The target, a Nitrososphaerota protein annotated as polyketide cyclase / dehydrase and lipid transport, or possibly one domain of it: MAKEIHTEININAHVTKVWELLTDFHNFELWNPFIRKIEGTPTIETKIKIHISTSRGKKRIYQPKITKLVPSKELRWFGKSMIPGFFNGERIFVLEPLENNHTRVIHKEIFTGILVDLVGNRLDKDLYDSFVSMNEALKKRAEQ

The starting design, a 93-residue minibinder: SALARKLALLREIEALADELMEDYGDKNLGYIEMFRRQYREYKRMVEEDPDVDIEMEIRQLKQDGEFILELLDNRAGEEGDEGALARRAPHKR

In silico complex, binder last:
């Protein structure tokens, strides 16, 4: 069983600028209301430590591995629960250049594991709102 | 100390496992026993080697337990009260 949170946003900035902001992990605290802090570097096949604060104030720390890193195109990371098979998340950022130096950002996550069926409407909405909040903050920072 | 932090986390996880068993053990024993099995493994590792470098793993296990509790609490609330409007609001999935 799988569950997907899918969001998109159009940003009035060039794809390289958006990519630089997304991969400048050291400065996430300055702008990102959802992923409050990232410890580590944007390096494929390495683990990073991310500090999450959802829109309802739930705080979580995850240590996913970066699984895809294609400059100005795609960033993915994958995290597993400590209990095998319980709950996994693949976070995906896809950047698509648009005309007039705009960028479409697809920001989604695919959840898998036996606990996915327990995710109810409140938690689902909290996650969706958190993704949207991050997208708007990225837009604001990218557009100056 | 690193040992003291690991032991404190293990005590918190034990209390969380007891809460899960008390509140949800009747119908969710499988999830709870898988959680307790992982707890017992980490506890054994620390007892055998107090310097074992698994503090972050123990913290993550505590977080997993808290997440299980949150999911079960939310599910129990939704099953007992179907009237909450926002739980069914459409949005992109």
């Amino acid at each position: 069983m799988a569950k997907e949170i899918h969001t998109e946003i159009n940003i009035n900035a060039h794809v390289t600028k958006v990519w630089e902001l997304l991969t400048d992990f050291h400065n996430f605290e300055l702008w990102n209301p959802f992923i409050r802090k990232i410890e580590g570097t944007p390096t494929i096949e390495t683990k990073i430590k991310i500090h999450i604060s959802t829109s309802r104030g739930k705080k979580r720390i995850y240590q996913p591995k970066i699984t895809k890193l294609v400059p100005s195109k795609e960033l993915r990371w994958f995290g597993k629960s400590m209990i095998p098979g319980f709950f996994n998340g693949e976070r995906i950022f896809v950047l698509e250049p648009l005309e007039n130096n705009h960028t479409r950002v697809i920001h989604k996550e695919i959840f898998t594991g036996i606990l996915v069926d327990l995710v109810g409407n409140r938690l689902d909405k909290d996650l969706y709102d958190s993704f949207v909040s991050m997208n708007e903050a990225l837009k604001k920072r990218a557009e100056q | 100390s690193a040992l003291a932090r690991k032991l404190a986390l293990l005590r918190e996880i034990e209390a969380l496992a007891d809460e899960l068993m008390e509140d949800y053990g009747d119908k969710n024993l499988g999830y709870i026993e898988m959680f307790r099995r992982q707890y017992r493994e980490y506890k054994r590792m620390v007892e055998e080697d107090p310097d074992v470098d698994i503090e972050m793993e123990i913290r993550q296990l505590k977080q997993d337990g808290e997440f299980i509790l949150e999911l079960l609490d939310n599910r129990a609330g939704e099953e007992g009260d179907e009237g909450a409007l926002a739980r069914r609001a459409p949005h992109k999935r």

The site centres on a hydrophobic patch formed by the target's loop residues M82, I83, F86 and F87 and its helical residues I114, L115 and L118. Beside it lie a target strand carrying K58, R60 and I61, and a stretch running from V119 to L123. The binder meets this surface with helix 1 and helix 2.

All structures and outcomes here are computed predictions, and none has been tested by experiment. Each round edits the best binder so far, called the parent, and is judged against it.

Round 1. What does K92->Q, in the loop at the binder's C-terminal end, do?

Prediction: The modelled interface is essentially unchanged, and the starting design remains the parent. Neither lysine nor glutamine makes lasting contact with the target, so the charge removed probably has no partner there.

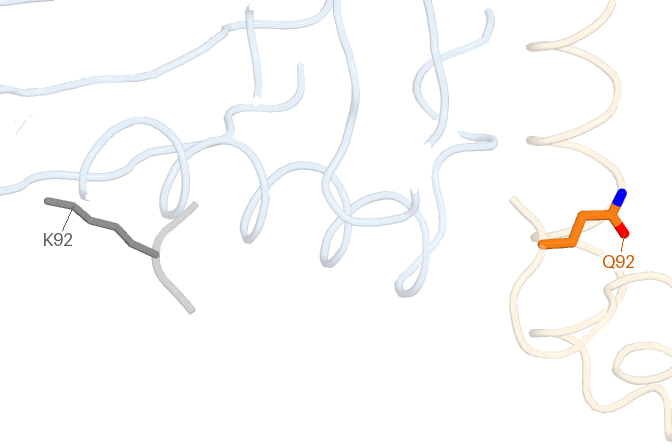
K92->Q, with the old binder laid onto the new pose; close-ups show old side chains in gray, new ones in orange and target residues in blue, though none is near enough here. The close-ups each come from a single predicted structure, whose polar contacts are dashed; only those that persist from model to model count as bonds in the text.

Round 2. How does the design fare with D64->N, E78->A, A86->L and R87->L together in helix 2?

Prediction: It is a far poorer predicted binder and is set aside. The variant cannot be placed on the target with confidence. In the parent, D64 hydrogen-bonds to the backbone of target M82 and I83, and E78 to that of target N121, while binder A86 and R87 have no steady partner. Disturbing those bonds is a plausible cause, but no single edit can be blamed.

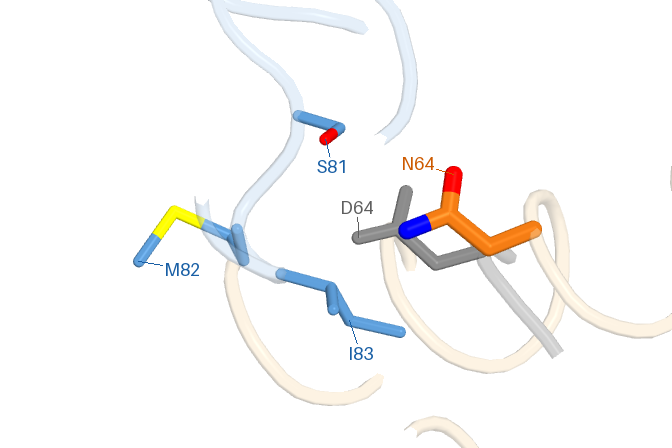
D64->N beside target S81, M82 and I83.

Round 3. What follows from A84->W, late in helix 2?

Prediction: The predicted effect is neutral, and the parent stays. Like the alanine, the tryptophan never settles against the target. A large hydrophobic ring presumably adds little when there is no surface within reach to bury it against.

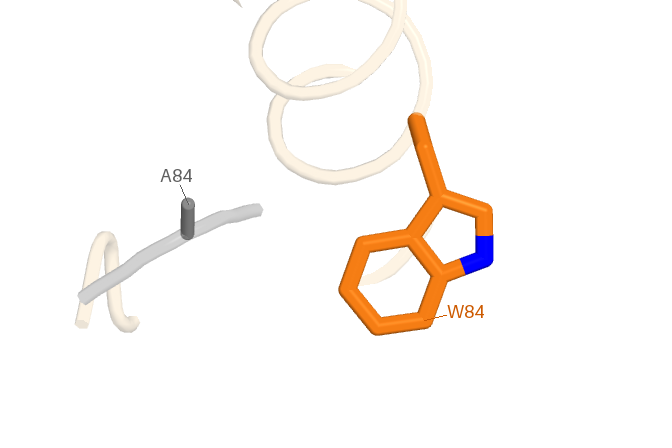
A84->W, with the old binder laid onto the new pose and no target residue close enough to draw.

Round 4. How does E70->I in helix 2 affect the design?

Prediction: The modelled interface deteriorates, so E70 is kept. The glutamate forms a salt bridge with target R60, whereas isoleucine finds no regular partner. Binder Q60 also loses its hydrogen bond to the backbone of target I61, and binder Y31 leaves target I114. New packing around target M82 apparently cannot make up for these losses.

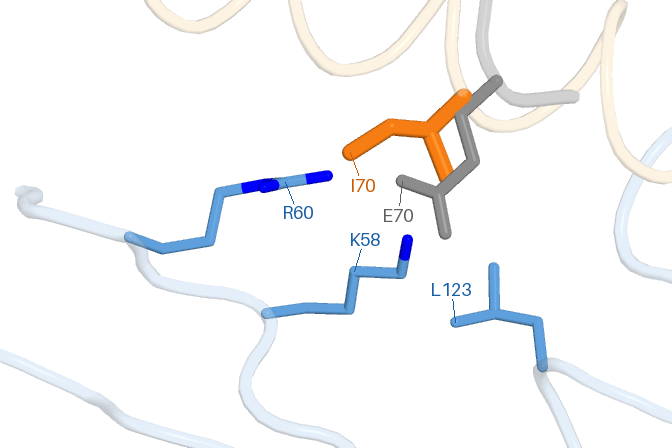
E70->I with target K58, R60 and L123.

Round 5. What is the effect of Q60->L, earlier in helix 2?

Prediction: This is a predicted gain, and the variant becomes the parent. Glutamine hydrogen-bonds to the backbone of target I61 and rests against target M82. Leucine gives up the bond but lies against target I61, Q63 and M82, and binder D64 adds packing with target I83. Between an isoleucine and a methionine, a well-fitted nonpolar side chain seems to be worth more than an amide, which is costly to remove from water.

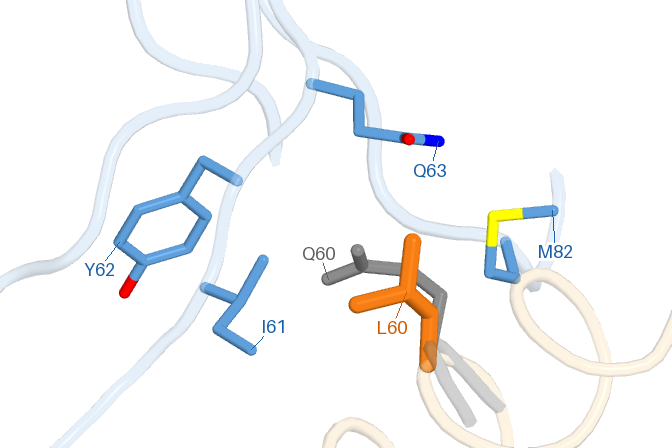
Q60->L among target I61, Y62, Q63 and M82.

Round 6. What happens when helix 2 takes L60->I, E70->K, L71->F and R75->W at once?

Prediction: The predicted loss is large, and the parent stands. No reliable pose emerges, so only the old contacts offer clues. Lysine puts a positive charge where E70 pairs with target R60, and isoleucine reshapes the side chain beside target I61 and M82. Bulky rings replace L71 and R75, both of which touch target L118. Repulsion and crowding could each contribute.

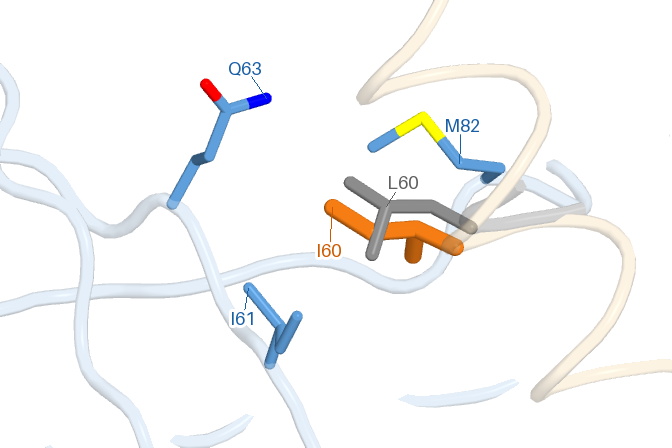
L60->I near target I61, Q63 and M82.

Round 7. Does Y31->R in helix 1 change the outcome?

Prediction: The variant is about as good a predicted binder as the parent, which keeps Y31. Tyrosine covers target I114, L115 and L118, while arginine reaches only L118. Binder F67 picks up target L115, which may offset some of the lost packing.

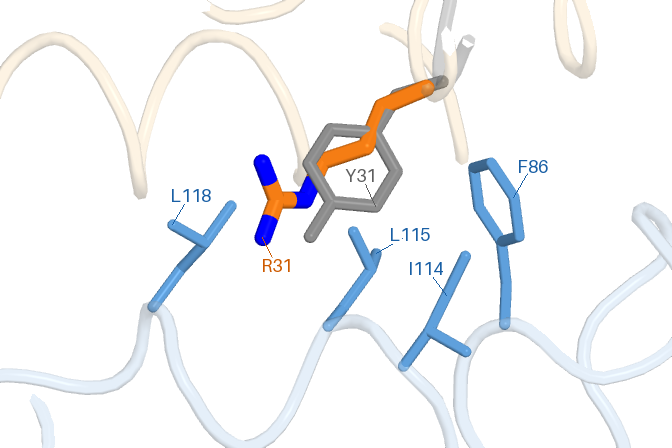
Y31->R facing target F86, I114, L115 and L118.

Round 8. What comes of D64->S in helix 2?

Prediction: The predicted effect is negative, and D64 stays. Aspartate nestles against target S81, M82 and I83 and hydrogen-bonds to the backbone of both M82 and I83. Serine retains the bond to target I83 and touches target F86, but loses the bond to M82. A carboxylate can accept hydrogen bonds from neighbouring backbone NH groups at once, and the shorter hydroxyl probably holds this loop less well.

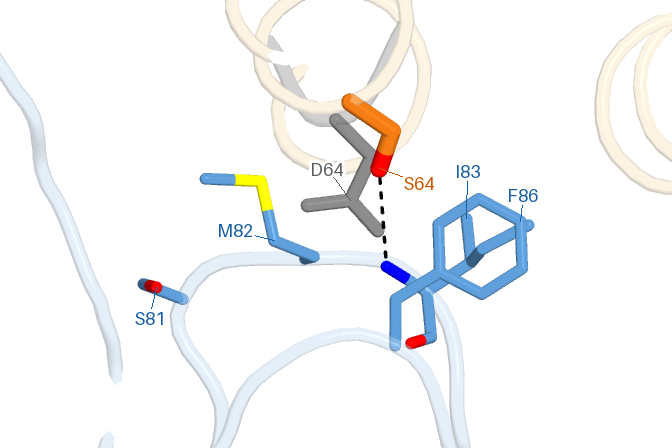
D64->S against target S81, M82, I83 and F86.

Round 9. How does the design respond to I68->L in helix 2?

Prediction: The modelled interface improves, and L68 joins L60 in the parent. Isoleucine touches only target F86. Leucine reaches target L115 as well, as does the neighbouring binder F67. The two isomers are equal in size, so the likely advantage is shape: branching farther from the backbone may fit this hydrophobic patch better, and it also suits a helix.

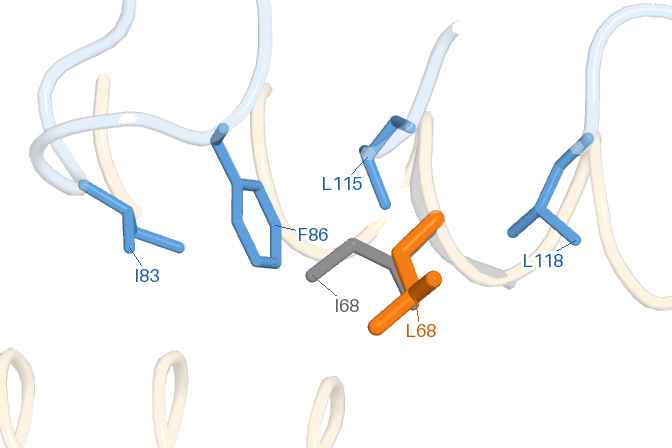
I68->L with target I83, F86, L115 and L118.

Round 10. What about F67->V, next door in helix 2?

Prediction: There is no clear predicted gain or loss, and the edit is not adopted. Phenylalanine contacts target R60, F87, L115 and L123, and valine keeps only R60. Binder N74 gains a hydrogen bond to target R56 and binder E78 meets target R122, but the contacts do not readily explain why losing the ring costs so little.

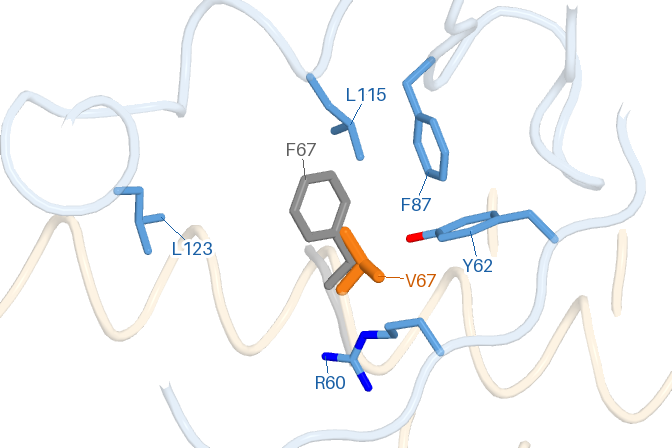
F67->V amid target R60, Y62, F87, L115 and L123.

Round 11. Where does G77->E, farther along helix 2, leave the design?

Prediction: The modelled interface holds level, with no change of parent. Glycine has no stable contact, while glutamate forms a salt bridge with target R122. However, binder E78 loses its bond to the backbone of target N121, and binder D64 its packing with target M82. The changes may simply cancel.

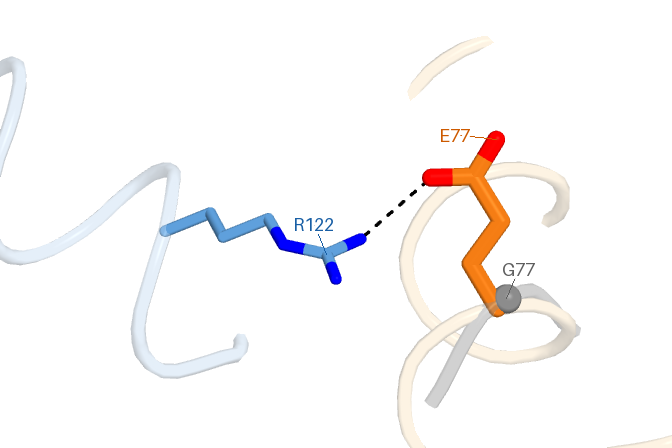
G77->E next to target R122.

Round 12. What results from M34->W and Q38->L in helix 1, combined with D64->S and F67->L in helix 2?

Prediction: The predicted effect is strongly negative, and none of the edits is kept. The variant's position on the target is uncertain. In the parent, M34 lies against target I83, F86 and I114, Q38 against target I83, and F67 against target F87 and nearby residues. D64->S is already a predicted loss alone, and tryptophan may crowd the patch, but their shares cannot be separated.

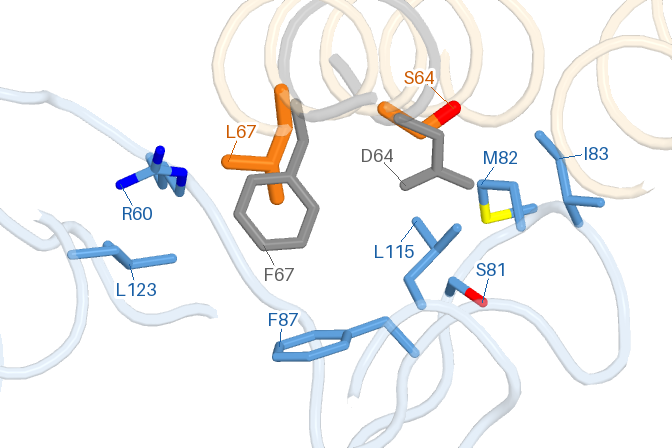
D64->S and F67->L, with the variant laid onto the earlier design's pose, near target R60, M82, I83 and F87.

Round 13. What does N28->Y in helix 1 bring?

Prediction: Predicted binding stays about the same, and so the parent is retained. Asparagine makes no persistent contact, while tyrosine leans on target L118. Binder Y31, L71 and R75 already touch that leucine, so there may be little surface left to bury.

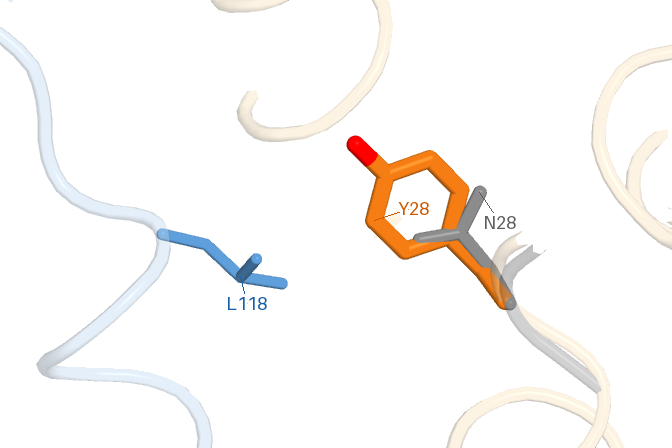
N28->Y alongside target L118.

Round 14. How do Q38->L in helix 1 and L60->M, Q63->M and R75->Y in helix 2 perform together?

Prediction: The modelled interface deteriorates sharply, and the set is dropped. Binder L38 only grazes the target loop around I83, and binder M60 loses target I61. Binder M63 touches that isoleucine but lacks the glutamine's hydrogen bond to its backbone. Binder Y75 meets target V119, giving up the arginine's hold on target L118 and the D117 backbone. Helix 1 also loses contacts with target F86, I114 and L115, which suggests damage spread across the interface.

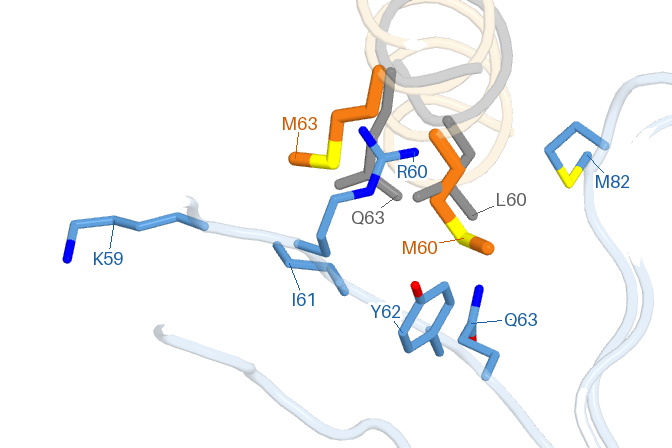
Binder L60->M and Q63->M with target K59 through Q63 and M82.

Round 15. What if helix 1 carries Y31->L?

Prediction: The result is a comparable predicted binder, and Y31 remains. Leucine keeps target I114 and L115 but lets go of L118, while binder E70 gains a salt bridge with target K58. Since arginine is also tolerated here, the position does not appear to need an aromatic ring.

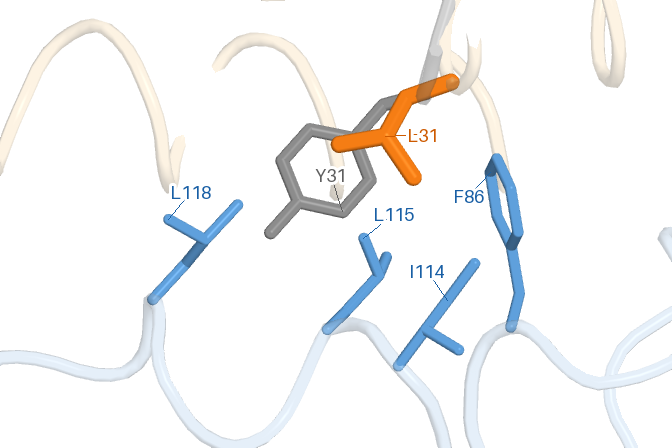
Y31->L opposite target F86, I114, L115 and L118.

Round 16. What results from N28->Y and Q38->K in helix 1, combined with F67->V and G77->E in helix 2?

Prediction: The variant is a better predicted binder, and all four edits pass into the parent. Binder Y28 gains target L118, K38 touches target I83 as glutamine does, V67 retains only target R60, and E77 pairs with target R122. Binder N74 also comes to rest on target L123. Three of these edits are neutral alone, and Q38->K is not tested by itself. Small benefits may add up or the lysine may matter, so the credit belongs to the set.

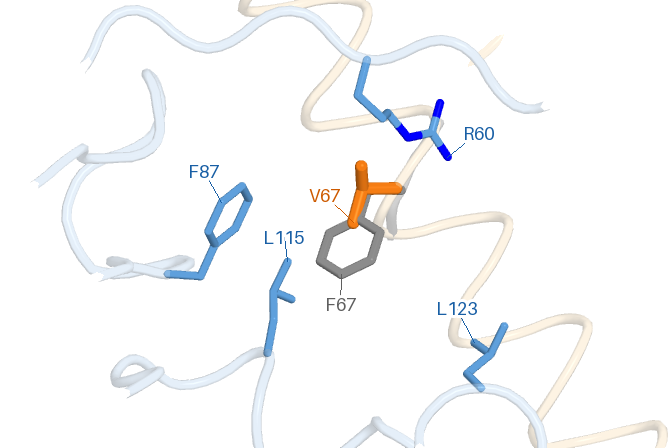
F67->V with target R60, F87, L115 and L123.

Round 17. How does L71->V in helix 2 compare with the parent?

Prediction: The predicted effect is negligible, and L71 is kept. The shorter valine still touches target L118 and V119 but no longer L115. Binder K38 and L72 lose target I83 and L118, respectively. The remaining nonpolar packing is apparently sufficient.

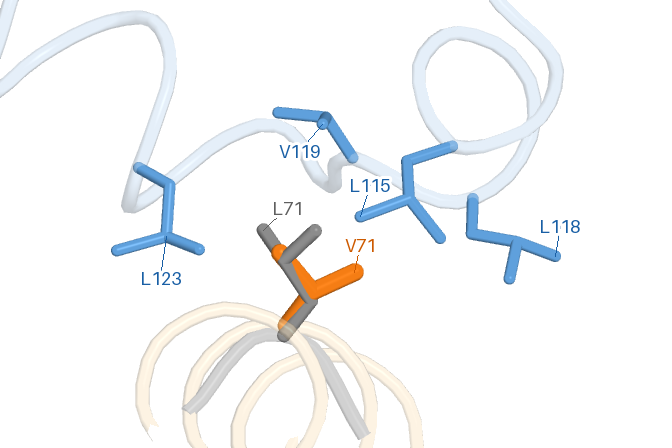
L71->V beside target L115, L118, V119 and L123.

Round 18. What does the charge reversal E57->K, early in helix 2, do?

Prediction: The modelled interface neither improves nor deteriorates appreciably, so E57 stays. Both side chains lie against target M82. That contact probably uses their hydrocarbon stems, leaving the sign of the charge unimportant.

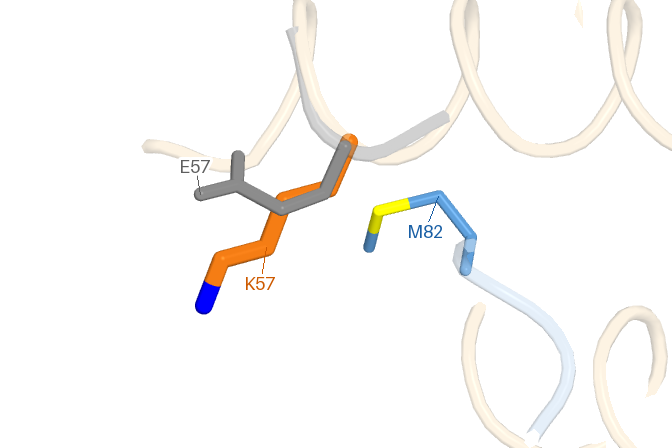
E57->K next to target M82.

Round 19. What is the effect of V67->S in helix 2?

Prediction: It is a predicted loss, and V67 is retained. Serine trades valine's packing against target R60 for a hydrogen bond to it. Binder N74 loses target L123, although binder E70 gains a salt bridge with target K58. Since phenylalanine and valine perform alike, nonpolar character seems to matter more here than size.

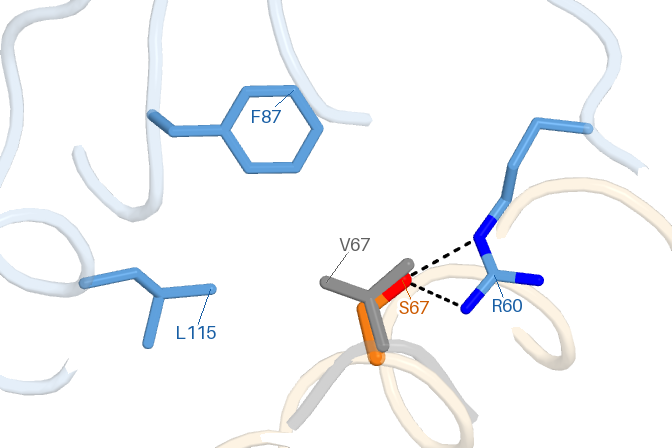
V67->S near target R60, F87 and L115.

The best design is the one from round 16, a far better predicted binder than the start. It carries N28->Y, Q38->K, Q60->L, F67->V, I68->L and G77->E, and its interface is modelled with confidence.

Its sequence: SALARKLALLREIEALADELMEDYGDKYLGYIEMFRRKYREYKRMVEEDPDVDIEMEIRLLKQDGEVLLELLDNRAEEEGDEGALARRAPHKR

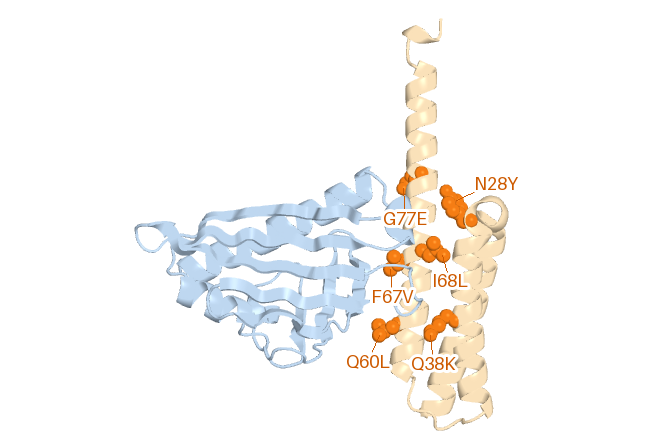
The whole final complex, with the target in pale blue, the binder in pale orange and side chains that differ from the start as orange spheres.

For this target, the predictions favor well-fitted nonpolar side chains flanked by specific polar contacts, mostly along helix 2. The clearest preferences are leucine at binder position 60, against target I61 and M82, and leucine at 68, against target F86. They also favor aspartate at 64 to hold the backbone of target M82 and I83, glutamate at 70 to pair with target R60, and a nonpolar residue at 67, whether valine or phenylalanine.

Binder M34, F35 and L61 cover target I83, while binder Q63, R75 and E78 hydrogen-bond to the target backbone, though none is tested alone. Binder Y28, K38, V67 and E77 are favored as a group. Binder positions 31, 57 and 71 tolerate the single edits tried, and edits at 84 and 92, away from the target, make no evident difference.

The predictions disfavor serine at binder positions 64 or 67, removing the acid at 70, and the combinations that replace polar anchors along with other residues. A new hydrogen bond or salt bridge is no guarantee of a predicted gain, and has to be weighed against the contacts it displaces.